Designing a small binder for DNA polymerase III subunit alpha

The surface our binder covers combines the edge of a beta sheet with a largely hydrophobic patch between that sheet and the neighboring helices. It belongs to a segment of DNA polymerase III subunit alpha from Staphylococcus aureus. Every structure and outcome here comes from a prediction model, and real binding may differ.

The target sequence is: MTEQQKFKVLADQIKISNQLDAEILNSGELTRIDVSNKNRTWEFHITLPQFLAHEDYLLFIHAIEQEFKDIANVTCRFTVTNGTNQDEHAIKYFGHCIDQTALSPKVKGQLKQKKLIMSGKVLKVMVSNDIERNHFDKACNGSLIKAFRNCGFDIDKIIFEQMIMIKNKT

The starting binder, 69 residues long, is: SRTYRFRVERGGRTYVFTIRVEETDDRIRLTASGANAAPALEYLIMLYRKNNGEDFDSLADVVRRLLEQ

A model of the two together, with the target as the first chain:
Amino acid sequence: MTEQQKFKVLADQIKISNQLDAEILNSGELTRIDVSNKNRTWEFHITLPQFLAHEDYLLFIHAIEQEFKDIANVTCRFTVTNGTNQDEHAIKYFGHCIDQTALSPKVKGQLKQKKLIMSGKVLKVMVSNDIERNHFDKACNGSLIKAFRNCGFDIDKIIFEQMIMIKNKT
Amino acid sequence: SRTYRFRVERGGRTYVFTIRVEETDDRIRLTASGANAAPALEYLIMLYRKNNGEDFDSLADVVRRLLEQ
Repeated sequence: MTEQQKFKVLADQIKISNQLDAEILNSGELTRIDVSNKNRTWEFHITLPQFLAHEDYLLFIHAIEQEFKDIANVTCRFTVTNGTNQDEHAIKYFGHCIDQTALSPKVKGQLKQKKLIMSGKVLKVMVSNDIERNHFDKACNGSLIKAFRNCGFDIDKIIFEQMIMIKNKT
Repeated sequence: SRTYRFRVERGGRTYVFTIRVEETDDRIRLTASGANAAPALEYLIMLYRKNNGEDFDSLADVVRRLLEQ
């Protein structure tokens, strides 16, 4: 006999006033835990039916980090099964994803000011010139892709693309 | 990899959970399987917190001790 009773230990760590996000989180599922004793790091793998609003995503991961702070450094990795509107969420998650890279704070600040355009599974980051494009692409493309995928985004690649400015002067 | 089972009695019922443990280099991966897979890892966290409280050594070590007894 199997009686499934959901245990929502993680969801119960936070009160979210947004009813849609509360339901999304309550429908979540902890599917895997990766444990590293060397660093006292636990990695929670969580499946959600939809993206949380970015503000509620931040509240959740911070609450989990605080709940376990005396035991382990807990990080969360997300899979989102219905990501039909991920392009809208990607823009709002951009700053957080940049913060997960190893870039210096100054470079992170510069990157956060760039325009992000998502088309299908391709993220385009609009930059000012070729030097900047090569710099960001070399310095953070792989880590930025990983940061977005860790939030549950289904992307194939990130392109740093020079913004073409046509200026008419008389 | 190894599979461990543990039992929990709650509300007059006995639940059996199955946890797969996969070891790589210095990381241990816990995944749930079987009929009770959906709640298993969250319930393990609840048991760990209730039974150990202040144990910082390893969740994986607690799982091994609980499941092998």

At the outset, the binder's third strand pairs with the target's sheet, while its first helix lies across the patch. Each candidate makes one or more replacements in the best binder so far, the incumbent, and is judged against it.

1. We begin with Leu41Arg, Met46Val and Phe56Trp, which together are predicted to be severely damaging. The model no longer places the binder reliably. In the incumbent, Leu41 lies along target Leu30 through Ile33, Met46 touches target Val9, and Phe56 meets target Arg40 and Ile71. A charge in place of the leucine is a plausible culprit, though all three could contribute.

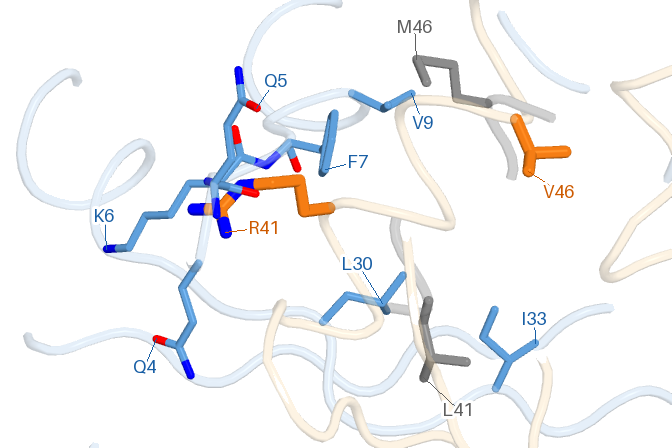
Leu41Arg and Met46Val, laid onto the earlier pose near target Val9, Leu30 and Ile33, with old side chains gray, new ones orange and target residues blue. Throughout, dashed lines are the polar contacts of just the one model drawn; the description keeps to bonds found in a majority of the models.

2. Gly53Asn is predicted to be harmless, but brings no clear gain. The loop glycine has no consistent partner, and asparagine only grazes target Ile71. Elsewhere, hydrogen bonds to target Asn37 appear while contacts with target Phe7 disappear. The incumbent stays.

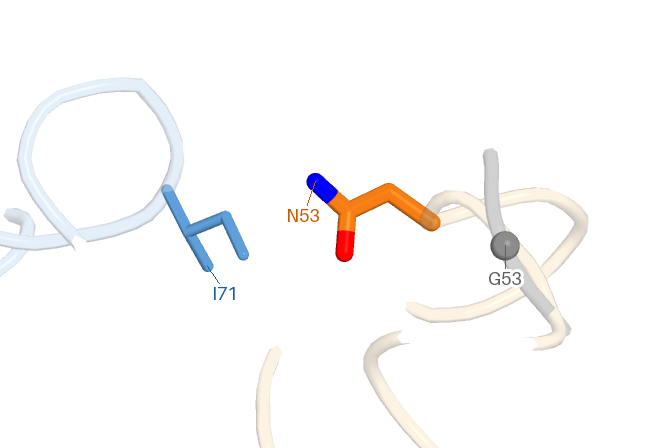
Gly53Asn beside target Ile71, with the old binder laid onto the new pose.

3. With Glu42Arg, Phe56Leu and Leu59Ala, computed binding goes down sharply, and no dependable complex emerges. Binder Glu42 hydrogen-bonds to the backbone of target Val9 and Leu10, and arginine cannot accept hydrogen bonds as a carboxylate does. The other replacements shrink hydrophobic side chains, including the leucine against target Ile33 and Trp42, so the blame cannot be divided.

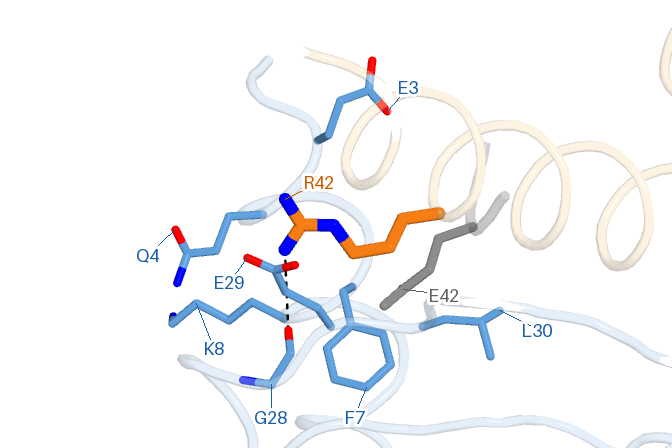
Glu42Arg near target Phe7, Glu29 and Leu30.

4. Arg29Lys, Glu42Ala and Ile45Phe make the binder far less likely to bind, by the model, and leave its position uncertain. The incumbent's Arg29 forms a salt bridge with target Asp34, and its Ile45 nestles among target Ile33, Phe44 and Phe68. Lysine keeps the charge, but alanine removes the glutamate's hydrogen bonding and phenylalanine may crowd the patch.

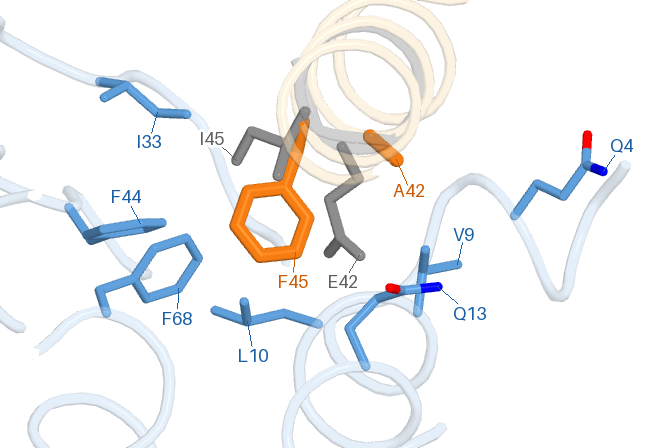
Ile45Phe and Glu42Ala among target Val9, Leu10, Ile33, Phe44 and Phe68.

5. Glu42Leu alone is computed to be strongly unfavorable. Again there is no trustworthy pose, and this time one replacement is responsible. Leucine might seem a natural neighbor for target Leu10 and Leu30, which the glutamate touches, but its side chain offers nothing to the target's backbone. We can infer that this spot may need some polarity.

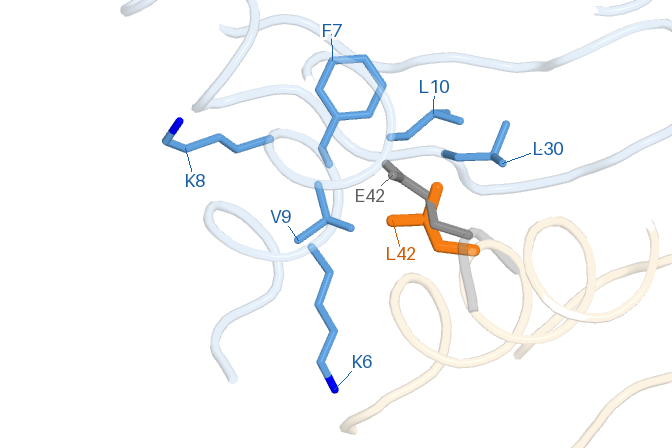
Glu42Leu beside target Val9, Leu10 and Leu30.

6. Leu59Trp is predicted to be harmful, although the complex still forms in the model. The leucine, on the binder's second helix, rests against target Ile33 and Trp42. Tryptophan keeps Trp42 but trades Ile33 for Val35, suggesting that the large ring fits this space less well.

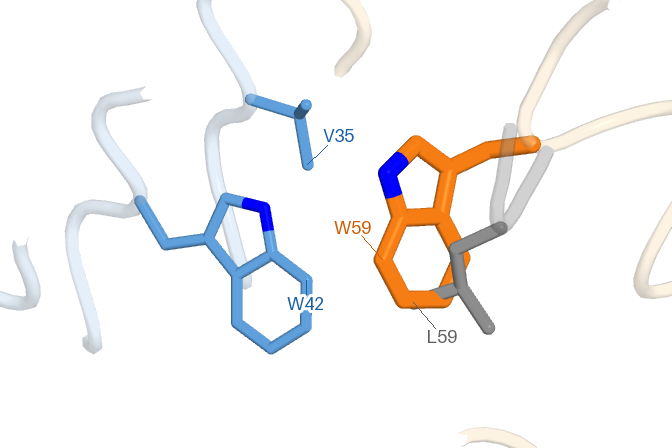
Leu59Trp against target Val35 and Trp42, with the old binder laid onto the new pose.

7. For Arg29Lys with Ala35Leu, computed binding falls a long way, with no settled arrangement of the chains. Lysine may reproduce arginine's contacts with target Arg32 and Asp34 poorly. Binder Ala35 has no regular target partner, but a leucine could disturb its loop. Neither explanation is tested separately.

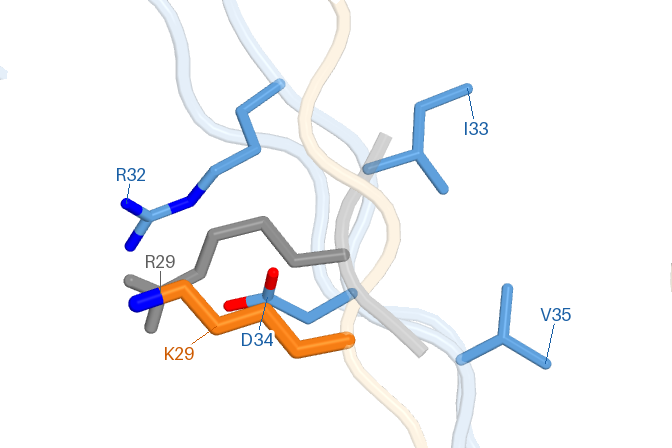
Arg29Lys next to target Arg32 and Asp34.

8. Ala32Leu and Ala60Gln are computed to be very unfavorable, leaving the docking unresolved. The first alanine just brushes target Thr31, and the second makes no lasting target contact. The contacts do not explain this result, though larger side chains might strain the binder's own fold.

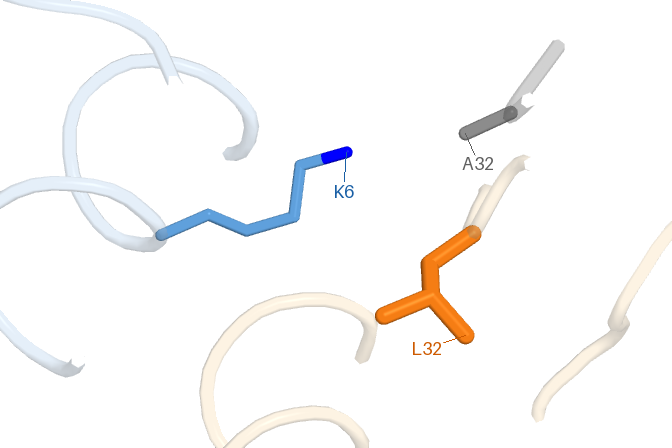
Ala32Leu with target Lys6.

9. Leu41Arg, Glu42Asp and Ser58Arg are predicted to be highly damaging, and the model cannot dock the binder with assurance. Arginine again displaces the leucine lying along target Leu30 through Ile33. Aspartate preserves the glutamate's charge but may be too short to reach the target's backbone. Binder Ser58 has no stable target contact to lose.

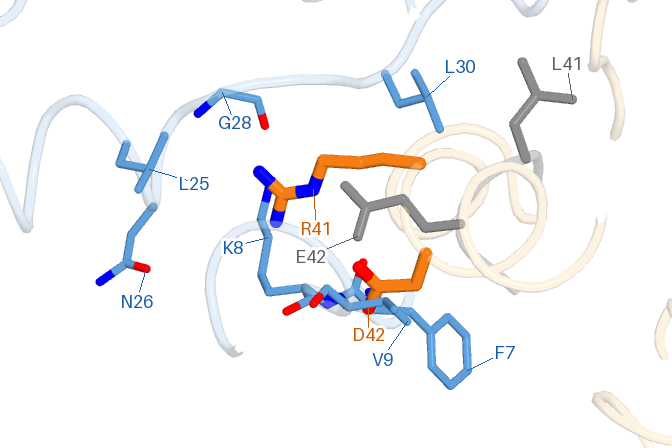
Leu41Arg and Glu42Asp, laid onto the earlier pose near target Phe7, Val9 and Leu30.

10. Leu30Gln, Ala38Arg and Asp57Ser send computed binding steeply down, with no reliable pose to inspect. Binder Leu30 both pairs its backbone with target Ile33 and leans on that side chain, a setting that probably suits glutamine poorly. Binder Ala38 touches target Glu29, while Asp57 only skims target Asn37 and Arg40. The individual effects remain unknown.

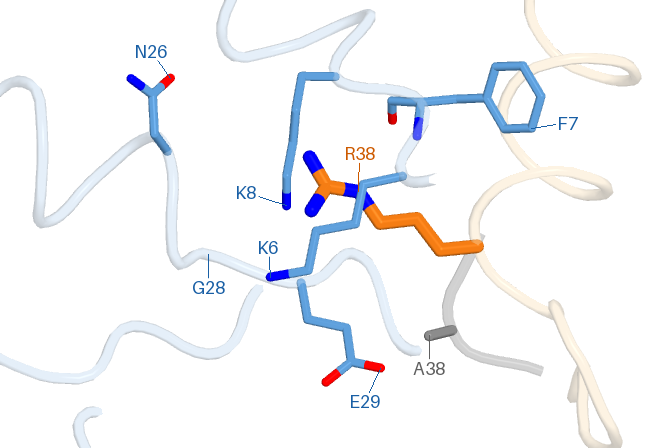
Ala38Arg, laid onto the earlier pose near target Lys6 and Glu29.

11. Arg10Tyr, Ala38Asp and Glu42Ser are predicted to be advantageous, and this candidate becomes the incumbent. Serine gives up the glutamate's bonds to the target's backbone, but touches target Val9 and Leu10 and hydrogen-bonds through its own backbone to target Gln13. Tyrosine lightly meets target Asp12, where arginine lay on target Phe7, and aspartate sits loosely by target Lys6 and Glu29. The binder's Asp25 and Asp26 also gain backbone bonds to target Asn37. Glutamate is evidently dispensable in this combination, and a small polar residue may suit the spot, but the credit belongs to the group.

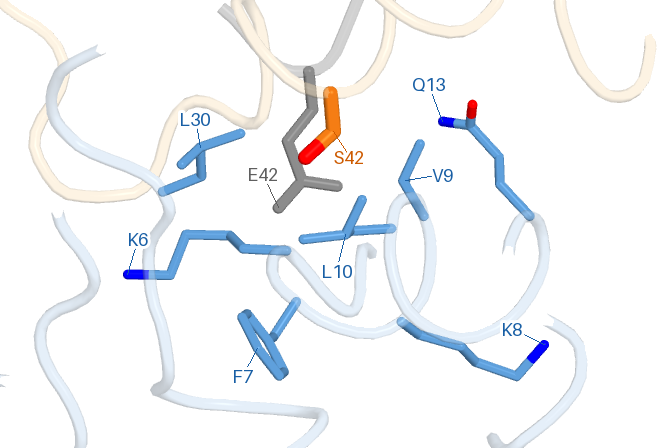
Glu42Ser among target Val9, Leu10, Gln13 and Leu30.

12. Tyr15Asn and Thr31Leu are predicted to be tolerated, with computed binding about level. Binder position 15 stays clear of the target, while leucine makes fuller contact with target Arg32 than threonine does. Hydrogen bonds are exchanged elsewhere, with no net benefit, and we keep the incumbent.

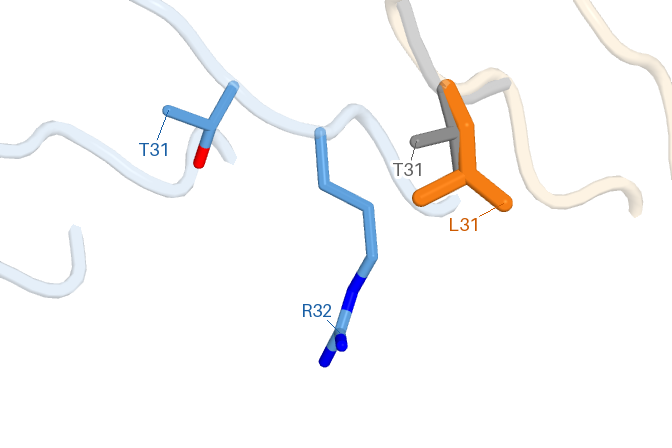
Thr31Leu beside target Thr31 and Arg32.

13. With Phe17Thr and Leu30Glu, the binder is much less likely to bind, by the model, which finds no convincing placement. Glutamate puts a charge on the strand that pairs with target Ile33. Binder Phe17 has no persistent target contact, so any cost of removing it probably arises within the binder.

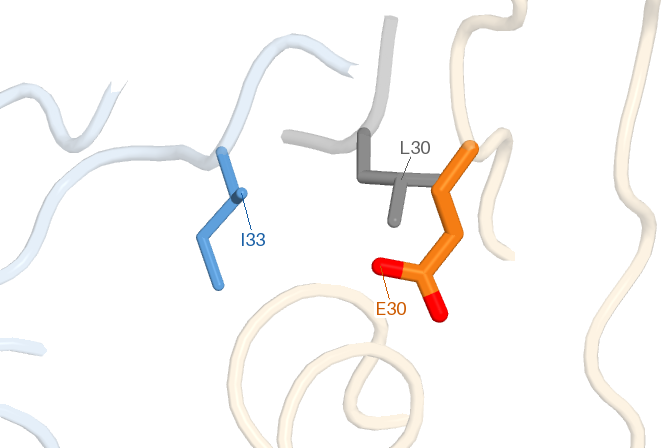
Leu30Glu opposite target Ile33.

14. Tyr43Leu is predicted to be helpful, and we carry it forward. In the incumbent the tyrosine lies against target Val9, and leucine keeps that contact, while binder Tyr10 gains a hydrogen bond to target Asp12. A smaller aliphatic side chain may sit more comfortably against the valine, although the contacts say little about why.

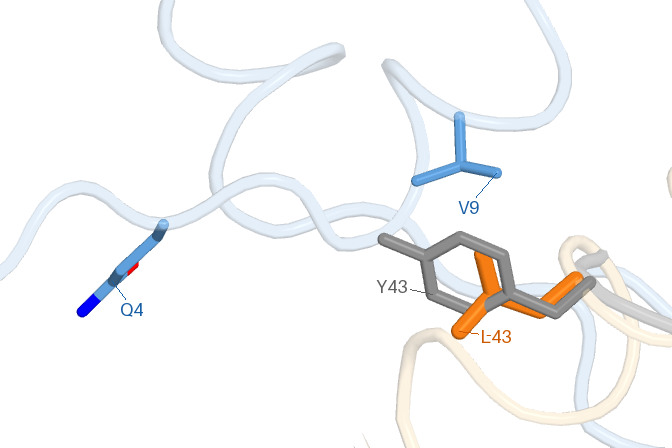
Tyr43Leu near target Gln4 and Val9.

15. Arg27Lys, Ser42Ala and Tyr48Arg are computed to be markedly unfavorable, and the binder shifts on the target. Lysine has only slight contact with target Asp34, and alanine loses the serine's contacts with target Val9, Leu10 and Gln13. The new arginine forms a salt bridge with target Glu67, but abandons the tyrosine's place against target Trp42 and Ile71. Binder Asp38 also loses a salt bridge to target Lys6. The new charge pair does not make up for the rest.

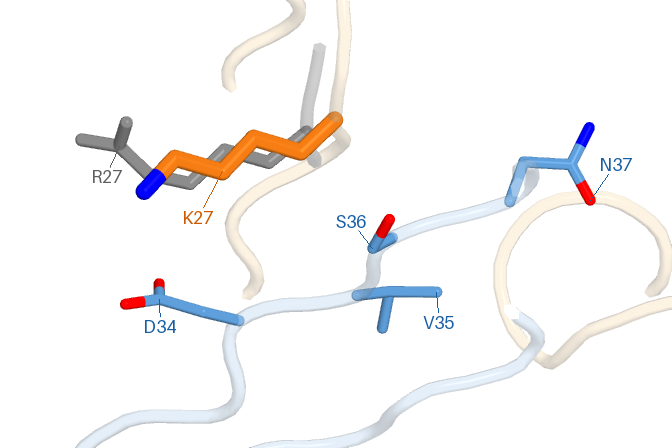
Arg27Lys beside target Asp34 and Val35.

16. Arg13Lys with Ile45Phe brings a large drop in computed binding. The arginine has only glancing contact with target Glu3 and Gln5, which lysine loses. Phenylalanine keeps target Phe68, but leaves target Ile33 and Phe44 for Leu10 and Gln13, and binder Arg49 comes away from Phe68. The ring is the likelier cause, perhaps being too bulky to settle where isoleucine does.

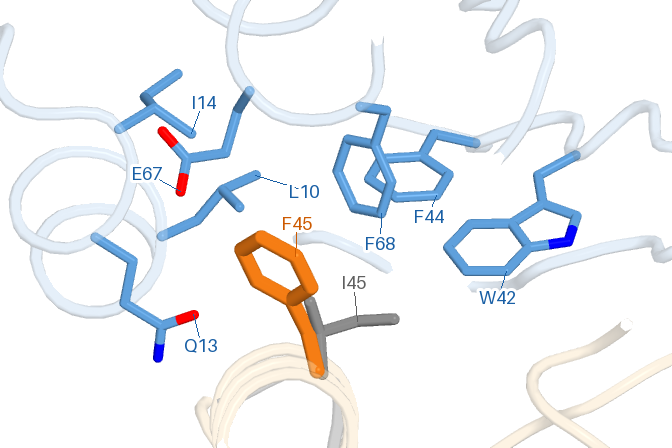
Ile45Phe among target Leu10, Gln13, Phe44 and Phe68.

17. Tyr15Asn and Leu67Ile are predicted to be very harmful, and the binder's location becomes uncertain. Binder Leu67 rests on target Trp42 and makes a backbone hydrogen bond to it, while Tyr15 scarcely reaches target Gln5. Since Tyr15Asn was tolerated in an earlier combination, suspicion falls on isoleucine, whose branching near the backbone is less suited to a helix.

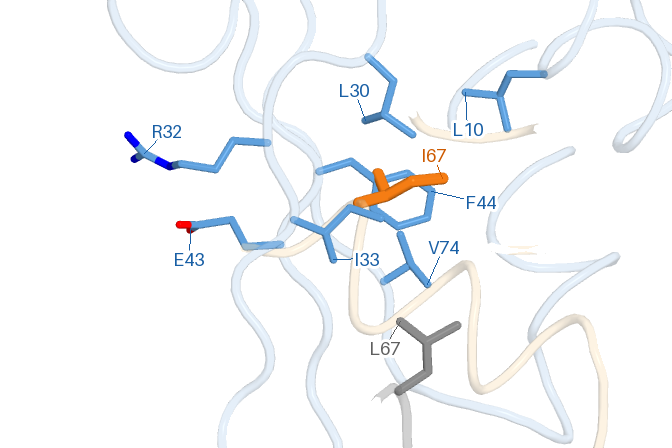
Leu67Ile, laid onto the earlier pose near target Arg32, Ile33 and Phe44.

18. Thr31Trp, Leu67Ile and Gln69His make the binder less likely to bind, by the model. Tryptophan simply retains the threonine's contact with target Arg32. Isoleucine loses hold of target Trp42, and histidine drops the glutamine's faint contacts with target Val35 through Asn37. This adds to the case against Leu67Ile without isolating it.

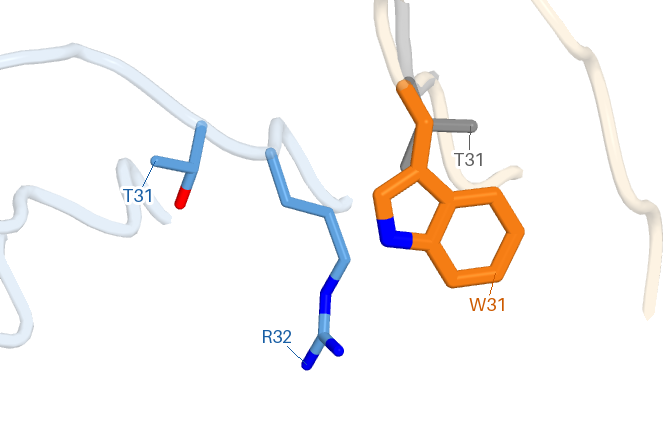
Thr31Trp next to target Thr31 and Arg32.

19. Pro39Ile and Ile45Leu are computed to be favorable, giving us a new incumbent. Where proline only grazes the target, isoleucine sits against target Lys6 and Val9. Leucine keeps target Ile33 and Phe44, and exchanges Phe68 for Leu30. Binder Tyr10 loses its bond to target Asp12, and Ser42 its contact with target Leu10. Better hydrophobic fit probably outweighs these losses, though either replacement could be responsible.

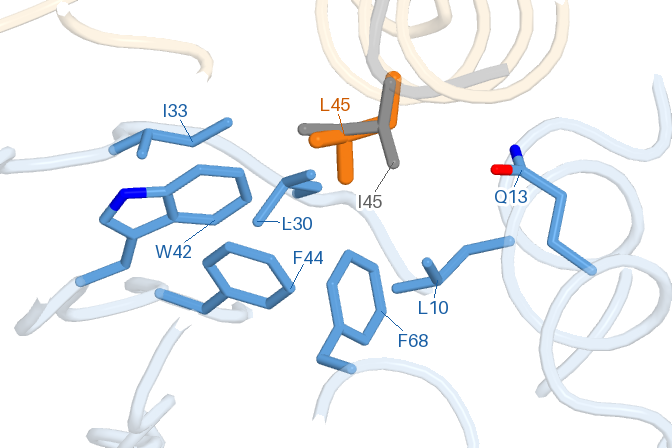
Ile45Leu among target Leu30, Ile33, Phe44 and Phe68.

That candidate is the best overall, carrying Arg10Tyr, Ala38Asp, Pro39Ile, Glu42Ser, Tyr43Leu and Ile45Leu. Its computed binding is far better than the starting design's, and the model is confident of its interface.

The final sequence is: SRTYRFRVEYGGRTYVFTIRVEETDDRIRLTASGANADIALSLLLMLYRKNNGEDFDSLADVVRRLLEQ

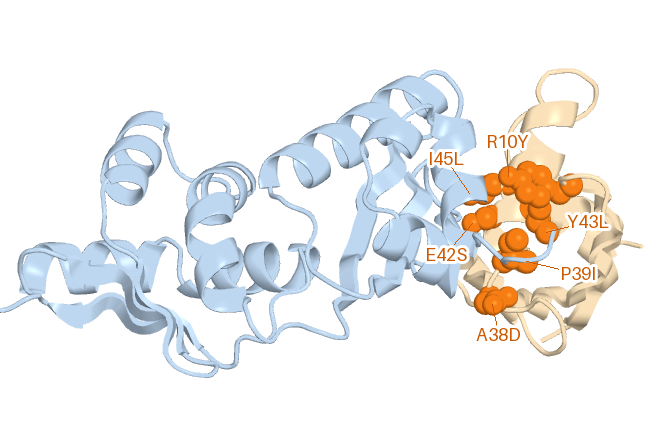
The final complex, with the target pale blue, the binder pale orange and side chains that differ from the start as orange spheres.

So what does this target want? The predictions favor a strand paired with the edge of its sheet, with binder Asp26, Ile28 and Leu30 making backbone bonds to target Asn37, Val35 and Ile33. Binder Arg27 and Arg29 meet target Asp34, the latter through a salt bridge.

Beside that strand, they favor aliphatic side chains of moderate size: binder Leu41 and Leu45 over target Leu30 and Ile33, Ile39 and Leu43 against target Val9, and Leu59 on target Trp42. Binder Tyr48 covers target Trp42 and Ile71, and small, polar Ser42 sits by target Val9 and Gln13. At the rim, binder Asp38 pairs with target Lys6, and binder Arg49 with target Glu67.

The clearest things to avoid in the binder, each tested alone, are leucine at 42 and tryptophan at 59. On the weaker evidence of combined replacements, the predictions also disfavor arginine at 41, polar residues at 30, phenylalanine at 45, isoleucine at 67, and lysine in place of the strand's arginines.